Q: What is the target, and where does the binder sit?

A: The target is an antibiotic biosynthesis monooxygenase, or possibly one domain of it. A nanobody is modelled against a patch where loops meet strands and helices.

Q: The target sequence is: MYAFTQDVPIDAAFYQRIIDGLGDDVPDGLISHLAFELPDGGLRYVDVWESEAHWDRFSEERLHPVVHPLLAELLGAAPPEPPRTELSAVDHWGATGRTRPVRAAGS

The starting nanobody is: EVQLLESGGGEVQPGGSLRLSCAASGFTLSIPGMSWYRQAPGKQREWVSVIVAETFIFYAESVKGRFTISRDNAKNTLYLQMSSLRAEDTAVYYCTSLEHPFFSSPGSPKYWGQGTLVTVKP

Predicted starting complex, target first:
């Protein structure tokens, strides 16, 4: 598992434009994506992926081609994405049951 | 009415440092996202840095590690600390403000200052 949080300086309307650009196909290796409005504004993502490699491929091939033009329209350039805070997964439960937590190699 | 006034430009030797200031007034509600742009003679205006809220700070690759954006919300003042200056940093620097505290669907920067000239001598 590759899990992280990421705070992004966008509102829900900007987020919807990103989602519209990505389309409906669920990314390969995505386990969970949550987006929350923060009390003081901006959004917090909470993501869980099968691996960092799945996230890297999605971000380069699908996410950046959608997000970069939107930011360039706003700023005249696409700034780097906000930092992610990696999380160590202990457990994960879904509506259909508990998903086995990510383990270190050999565990 | 929102007004932005830059200061702190001048001449400096290569490798030198300058601090630009932008006095802002007329914000009615939340403190908006603020940024610096620059325009060298005969070139297109380019984005340099942006601060959104207190914690989202981004830099153009050409200035990363050399420039630091900050703001003092009590004084309504945006700063750009420039170090390790190079000849290619010679430009008029503009303070700008977005309409909103965060990136939103509409818009490039809504408000612009008049600019302050930075000259890095050869």
């Amino acid at each position: 598992m590759y899990a992280f949080t990421q705070d992004v300086p966008i509102d829900a309307a900007f987020y919807q434009r990103i989602i519209d650009g990505l389309g409906d196909d669920v990314p390969d290796g995505l386990i969970s994506h949550l987006a929350f409005e923060l009390p003081d504004g901006g959004l917090r993502y909470v993501d869980v992926w099968e691996s960092e490699a799945h996230w890297d491929r999605f971000s380069e091939e699908r996410l950046h081609p959608v997000v970069h033009p939107l930011l360039a329209e706003l700023l005249g350039a696409a700034p780097p994405e906000p930092p992610r805070t990696e999380l160590s997964a202990v457990d994960h439960w879904g509506a259909t049951g508990r998903t086995r937590p990510v383990r270190a190699a050999g565990s | 009415e929102v007004q932005l006034l830059e200061s702190g430009g001048g001449e400096v030797q290569p490798g030198g440092s300058l601090r630009l200031s932008c006095a802002a007034s007329g914000f009615t509600l939340s403190i908006p996202g603020m940024s610096w742009y620059r325009q060298a003679p005969g070139k297109q205006r380019e984005w340099v840095s942006v601060i959104v809220a207190e914690t989202f700070i981004f830099y153009a690759e050409s200035v990363k590690g050399r420039f630091t954006i900050s703001r003092d919300n009590a004084k309504n003042t945006l700063y750009l600390q420039m170090s390790s200056l190079r000849a290619e940093d010679t430009a008029v620097y503009y303070c700008t403000s977005l309409e909103h505290p965060f990136f939103s669907s509409p818009g490039s920067p809504k408000y612009w200052g008049q600019g302050t000239l930075v000259t890095v001598k050869p």

How should I read the comparisons?

A: Structures and changes in binding alike are computed by a model, not measured. Each candidate is compared with the parent, the best design so far. Numbering is sequential along each chain, with no antibody scheme.

Q: What does S104H do in CDR3?

A: Ser104 hydrogen-bonds to target Asp11. Predicted binding is about unchanged, so the parent stays. Histidine makes the same bond, which may explain the tie.

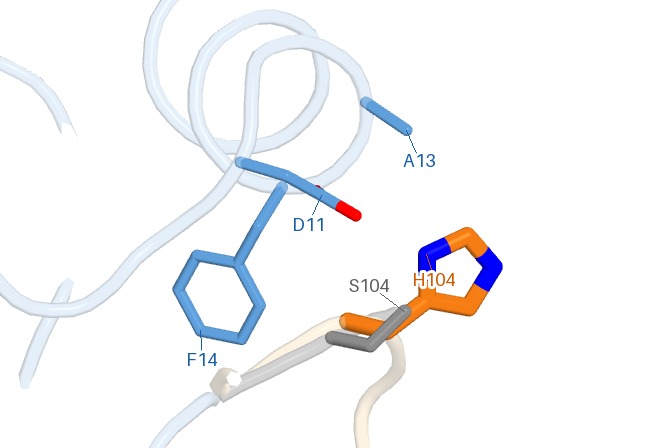
S104H near target Asp11, Ala13 and Phe14, with the old side chain gray, the new one orange and target residues blue. The close-ups each come from a single predicted structure, whose polar contacts are dashed; the text counts only contacts that most of the models share.

Q: And F102V, in the same loop?

A: Phe102 rests against target Pro9, Asp40, Gly41 and Gly42. This candidate is a better predicted binder and becomes the parent. Valine keeps Pro9 and Gly41 and adds target Ile10 and Asp11, so a compact side chain probably fits more snugly.

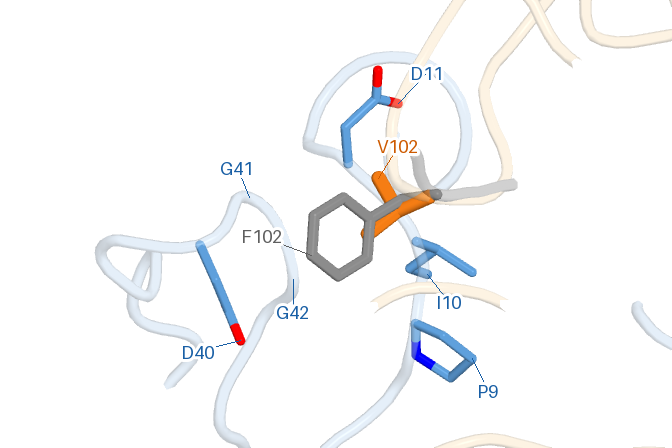
F102V beside target Pro9 to Asp11 and Asp40 to Gly42.

Q: What about F58N in CDR2?

A: Phe58 lies against target Pro9, Pro79 and Pro80. The predicted effect is strongly negative. No reliable bound arrangement emerges, though a small polar amide plausibly cannot replace a ring against prolines.

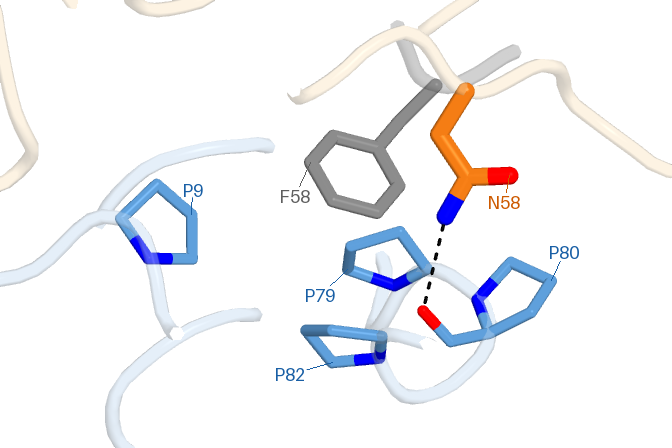
F58N with target Pro9, Pro79, Pro80 and Pro82.

Q: How does P101R+G107D fare in CDR3?

A: Pro101 only grazes target Asp40, as Gly107 does target Leu74. The predicted effect is positive, and both edits carry forward. Arg101 contacts Asp40 and hydrogen-bonds to its backbone, while Asp107 meets Leu74. Arginine's charge may suit the acidic Asp40, but this pair cannot assign credit.

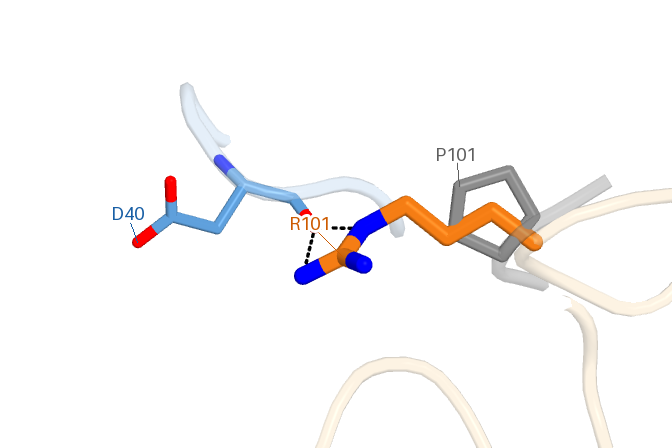
P101R beside target Asp40.

Q: What happens with V102Y?

A: Val102 touches target Pro9, Ile10, Asp11 and Gly41. The candidate is a poorer predicted binder. Tyrosine loses Asp11 and bonds to the backbone of target Asp40, while binder Arg101 loses its bond there. Like phenylalanine, it may be too bulky.

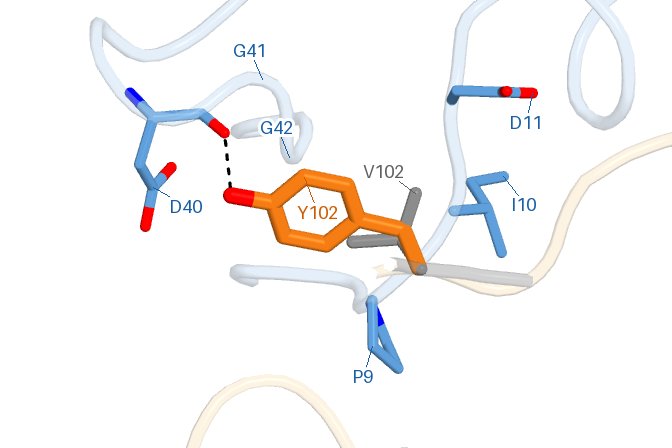
V102Y among target Pro9 to Asp11 and Asp40 to Gly42.

Q: And R101P+S108A?

A: Arg101 bonds to target Asp40, and Ser108, also in CDR3, brushes target Leu74. Together the edits have a negative predicted effect. Pro101 makes no lasting contact, while Ala108 still brushes Leu74. Losing arginine's bond is a plausible cause, although neither edit is isolated.

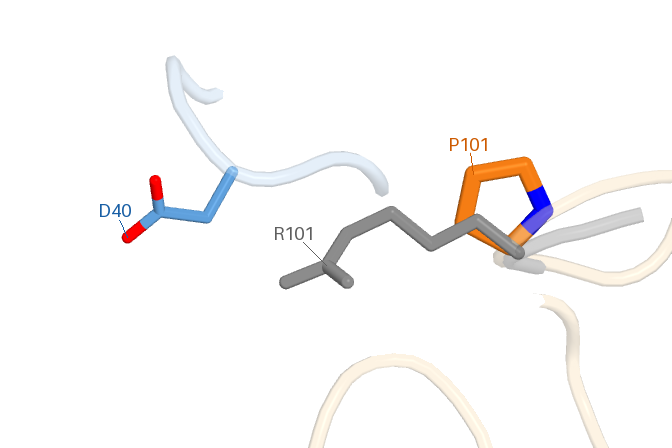
R101P next to target Asp40.

Q: What does D107I do?

A: Asp107 rests on target Leu74. Isoleucine gives a poorer predicted binder, despite also reaching target Phe14, Leu71 and Glu73. The binder's framework residues Tyr37 and Trp47 lose target Leu75 and Ala77 respectively, suggesting that the added packing shifts the nanobody.

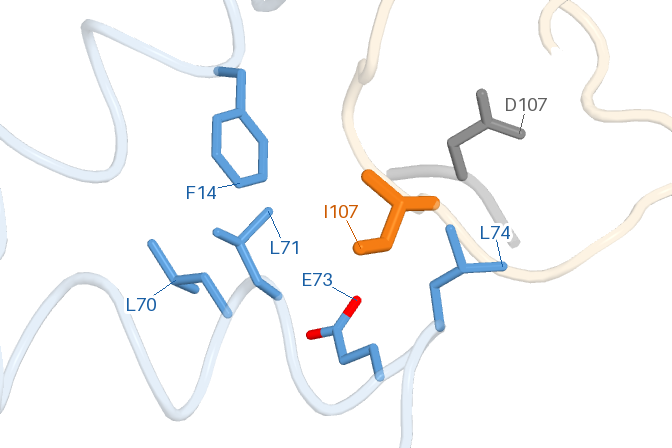
D107I with target Phe14, Leu71, Glu73 and Leu74.

Q: How about F58V?

A: In this parent, Phe58 spans target Pro9, Pro79, Pro80 and Pro82. The result is a far poorer predicted binder. Valine reaches only Pro79, so hydrophobicity without the ring's breadth seems insufficient.

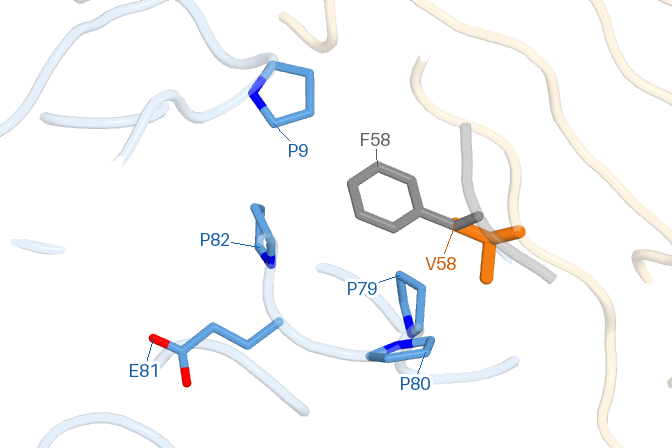
F58V facing target Pro9, Pro79, Pro80 and Pro82.

Q: And F103W in CDR3?

A: Phe103 makes backbone hydrogen bonds with target Pro9 and Asp11, and nestles among Pro9, Ile10, Phe14, Leu71, Leu74 and Leu75. The predicted effect is strongly negative. Tryptophan keeps all these contacts, so they do not explain it. Binder Tyr37 and Trp47 lose target Leu75 and Ala77, hinting that extra bulk displaces the framework.

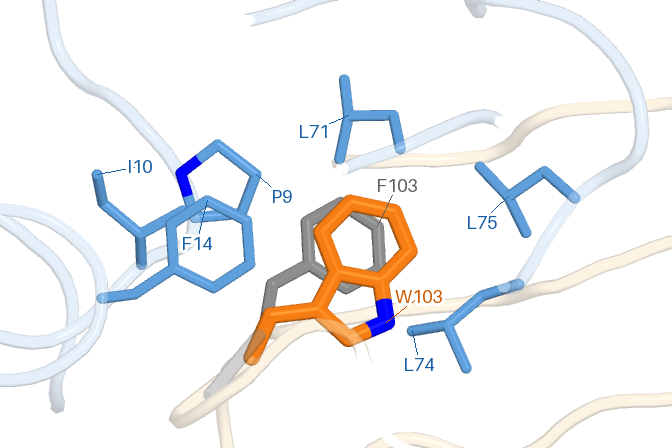
F103W among target Ile10, Phe14, Leu71, Leu74 and Leu75.

Q: What comes of T55K in CDR2?

A: Thr55 has no consistent contact with the target. Lysine makes a better predicted binder, which becomes the parent. It only skims target Asp7, Leu38 and Gly41, while binder Asp107 loses its packing against target Leu74. Attraction to Asp7 might help, but such light contacts leave the reason uncertain.

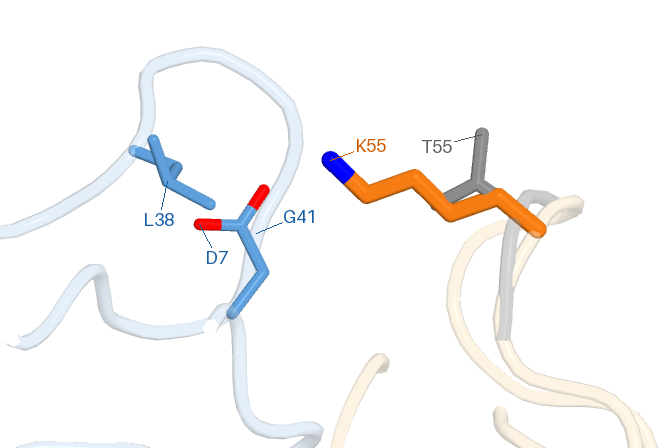
T55K near target Asp7, Leu38 and Gly41.

Q: What about F56I+S104V?

A: Phe56, in CDR2, covers target Asp7, Val8 and Pro9, and Ser104 bonds to target Asp11. This candidate is a much poorer predicted binder. Ile56 retains only Pro9, and Val104 cannot make the side-chain hydrogen bond. Either loss could contribute.

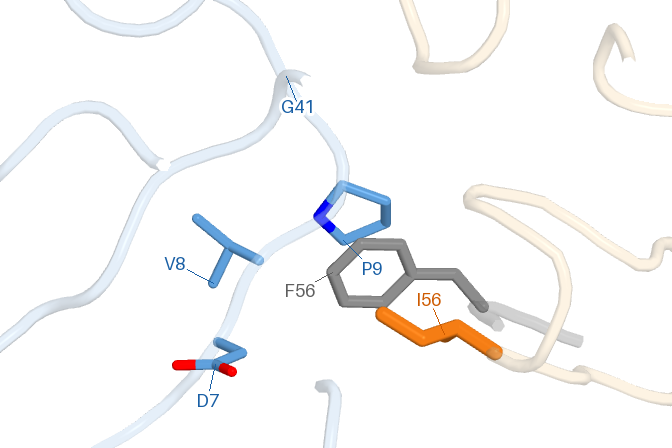
F56I beside target Asp7, Val8 and Pro9.

Q: And F56L alone?

A: Phe56 again starts on target Asp7, Val8 and Pro9. The predicted effect is large and negative. Leucine holds only Pro9, and framework contacts rearrange. A flat ring probably covers this stretch better than a branched chain.

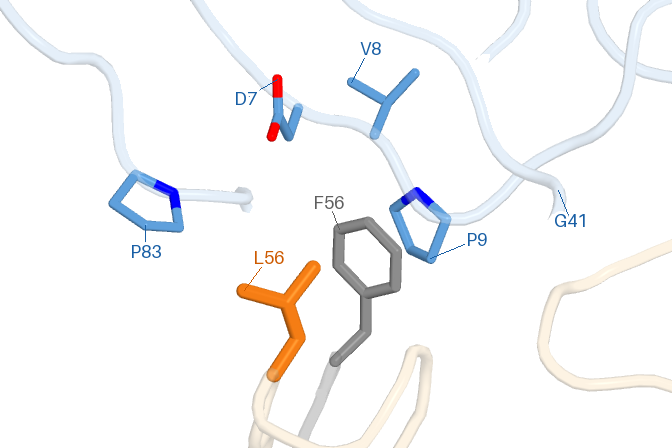
F56L with target Asp7, Val8 and Pro9.

Q: How does F58Y+S104P turn out?

A: Phe58 sits on the target's proline cluster, and Ser104 bonds to target Asp11. The pair yields a far poorer predicted binder, with no dependable placement from which to read contacts. Proline removes a hydrogen-bonding group and constrains the loop, while tyrosine adds polarity, so either could be responsible.

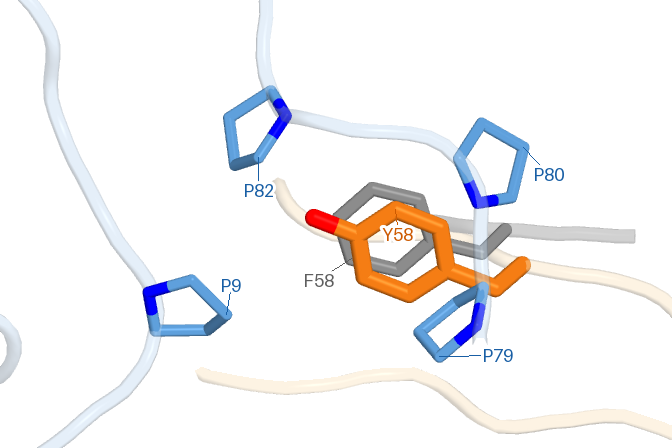
F58Y near target Pro9, Pro79, Pro80 and Pro82.

Q: What does F56Y do?

A: Phe56 lies along target Asp7, Val8 and Pro9. Here the predicted effect is negative. Tyrosine bonds to the Asp7 backbone and reaches target Pro82 but loses Val8, and binder Tyr37, Trp47 and Phe58 each lose a contact. The new bond apparently does not repay that disturbance.

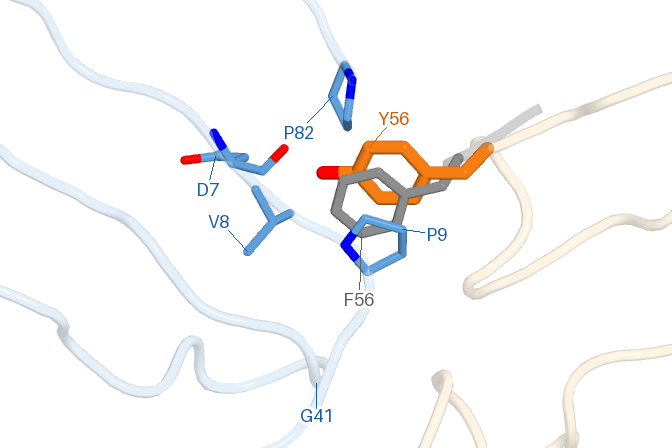
F56Y alongside target Asp7, Val8, Pro9 and Pro82.

Q: And R101L?

A: Arg101 touches target Asp40 and bonds to its backbone. Leucine makes a much poorer predicted binder, merely grazing Asp40 and neighboring Gly41. This single edit suggests that arginine's bond, reach or charge matters.

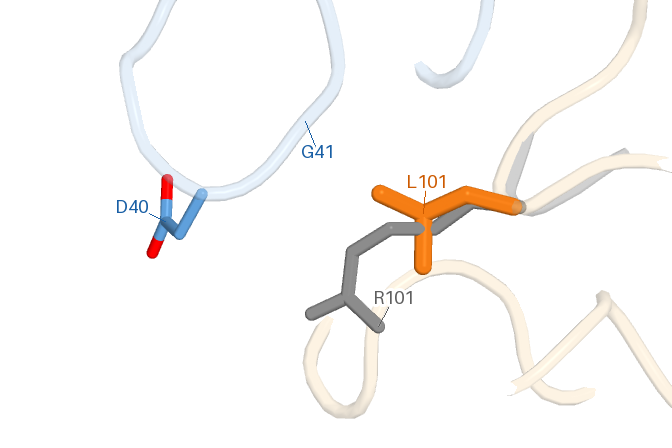
R101L by target Asp40 and Gly41.

Q: What about F58V+R101H?

A: Phe58 covers the target's prolines, and Arg101 engages target Asp40. The predicted effect is strongly negative. Val58 touches only target Pro79, while His101 keeps the backbone bond without the packing. F58V alone carries a large penalty, so histidine's share is unclear.

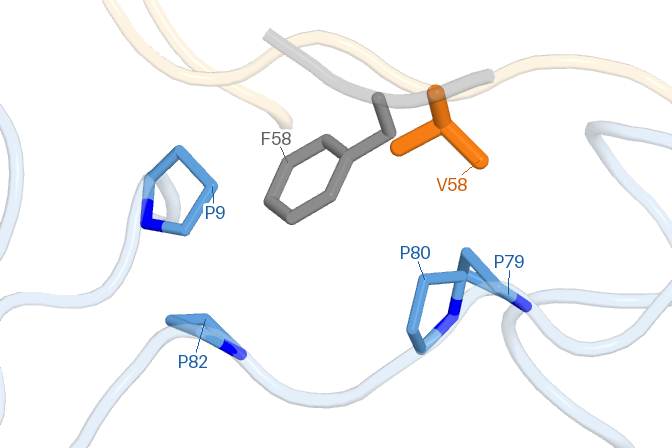
F58V with target Pro9, Pro79, Pro80 and Pro82.

Q: How does F103Y fare?

A: Phe103 occupies the hydrophobic pocket around target Phe14, Leu71, Leu74 and Leu75. Tyrosine gives a far poorer predicted binder. Its backbone bonds persist, but it loses Leu71, and binder Ser105 loses its packing against target Phe14 and its bond to Arg17. The hydroxyl probably suits this snug, nonpolar pocket badly.

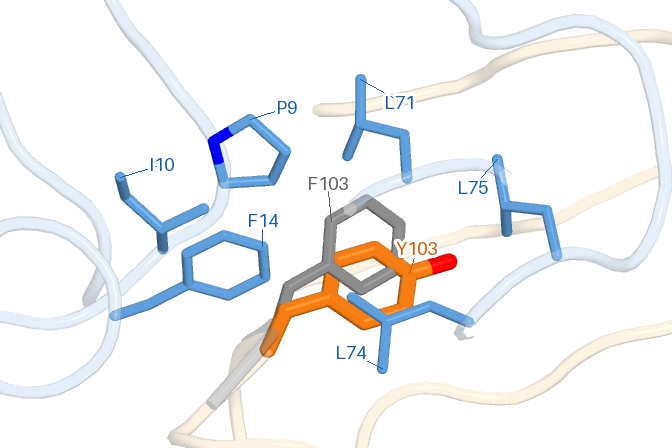
F103Y amid target Ile10, Phe14, Leu71, Leu74 and Leu75.

Q: Which design is best overall?

A: T55K+P101R+F102V+G107D is a far better predicted binder than the start, with a confidently modelled interface. Its sequence is: EVQLLESGGGEVQPGGSLRLSCAASGFTLSIPGMSWYRQAPGKQREWVSVIVAEKFIFYAESVKGRFTISRDNAKNTLYLQMSSLRAEDTAVYYCTSLEHRVFSSPDSPKYWGQGTLVTVKP

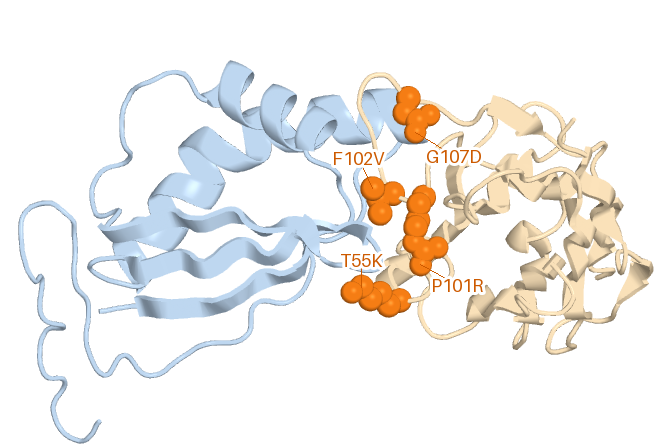
The final complex, with the target pale blue, the binder pale orange and side chains that differ from the start as orange spheres.

Q: What does this target want from a binder?

A: The predictions favor phenylalanine at binder positions 56, 58 and 103, facing the target's Asp7 to Pro9 stretch, proline cluster and hydrophobic pocket respectively. Around them, they favor compact valine at 102, arginine at 101 beside target Asp40, and lysine at 55 near target Asp7. At 104, serine and histidine both supply a hydrogen bond to target Asp11.

They disfavor nonaromatic side chains at 56 and 58, tyrosine at 56, tyrosine or tryptophan at 103, aromatic bulk at 102, leucine at 101 and isoleucine at 107. Extra contacts need not improve predicted binding, particularly when existing ones, such as binder Tyr37 against target Leu75, are lost in exchange.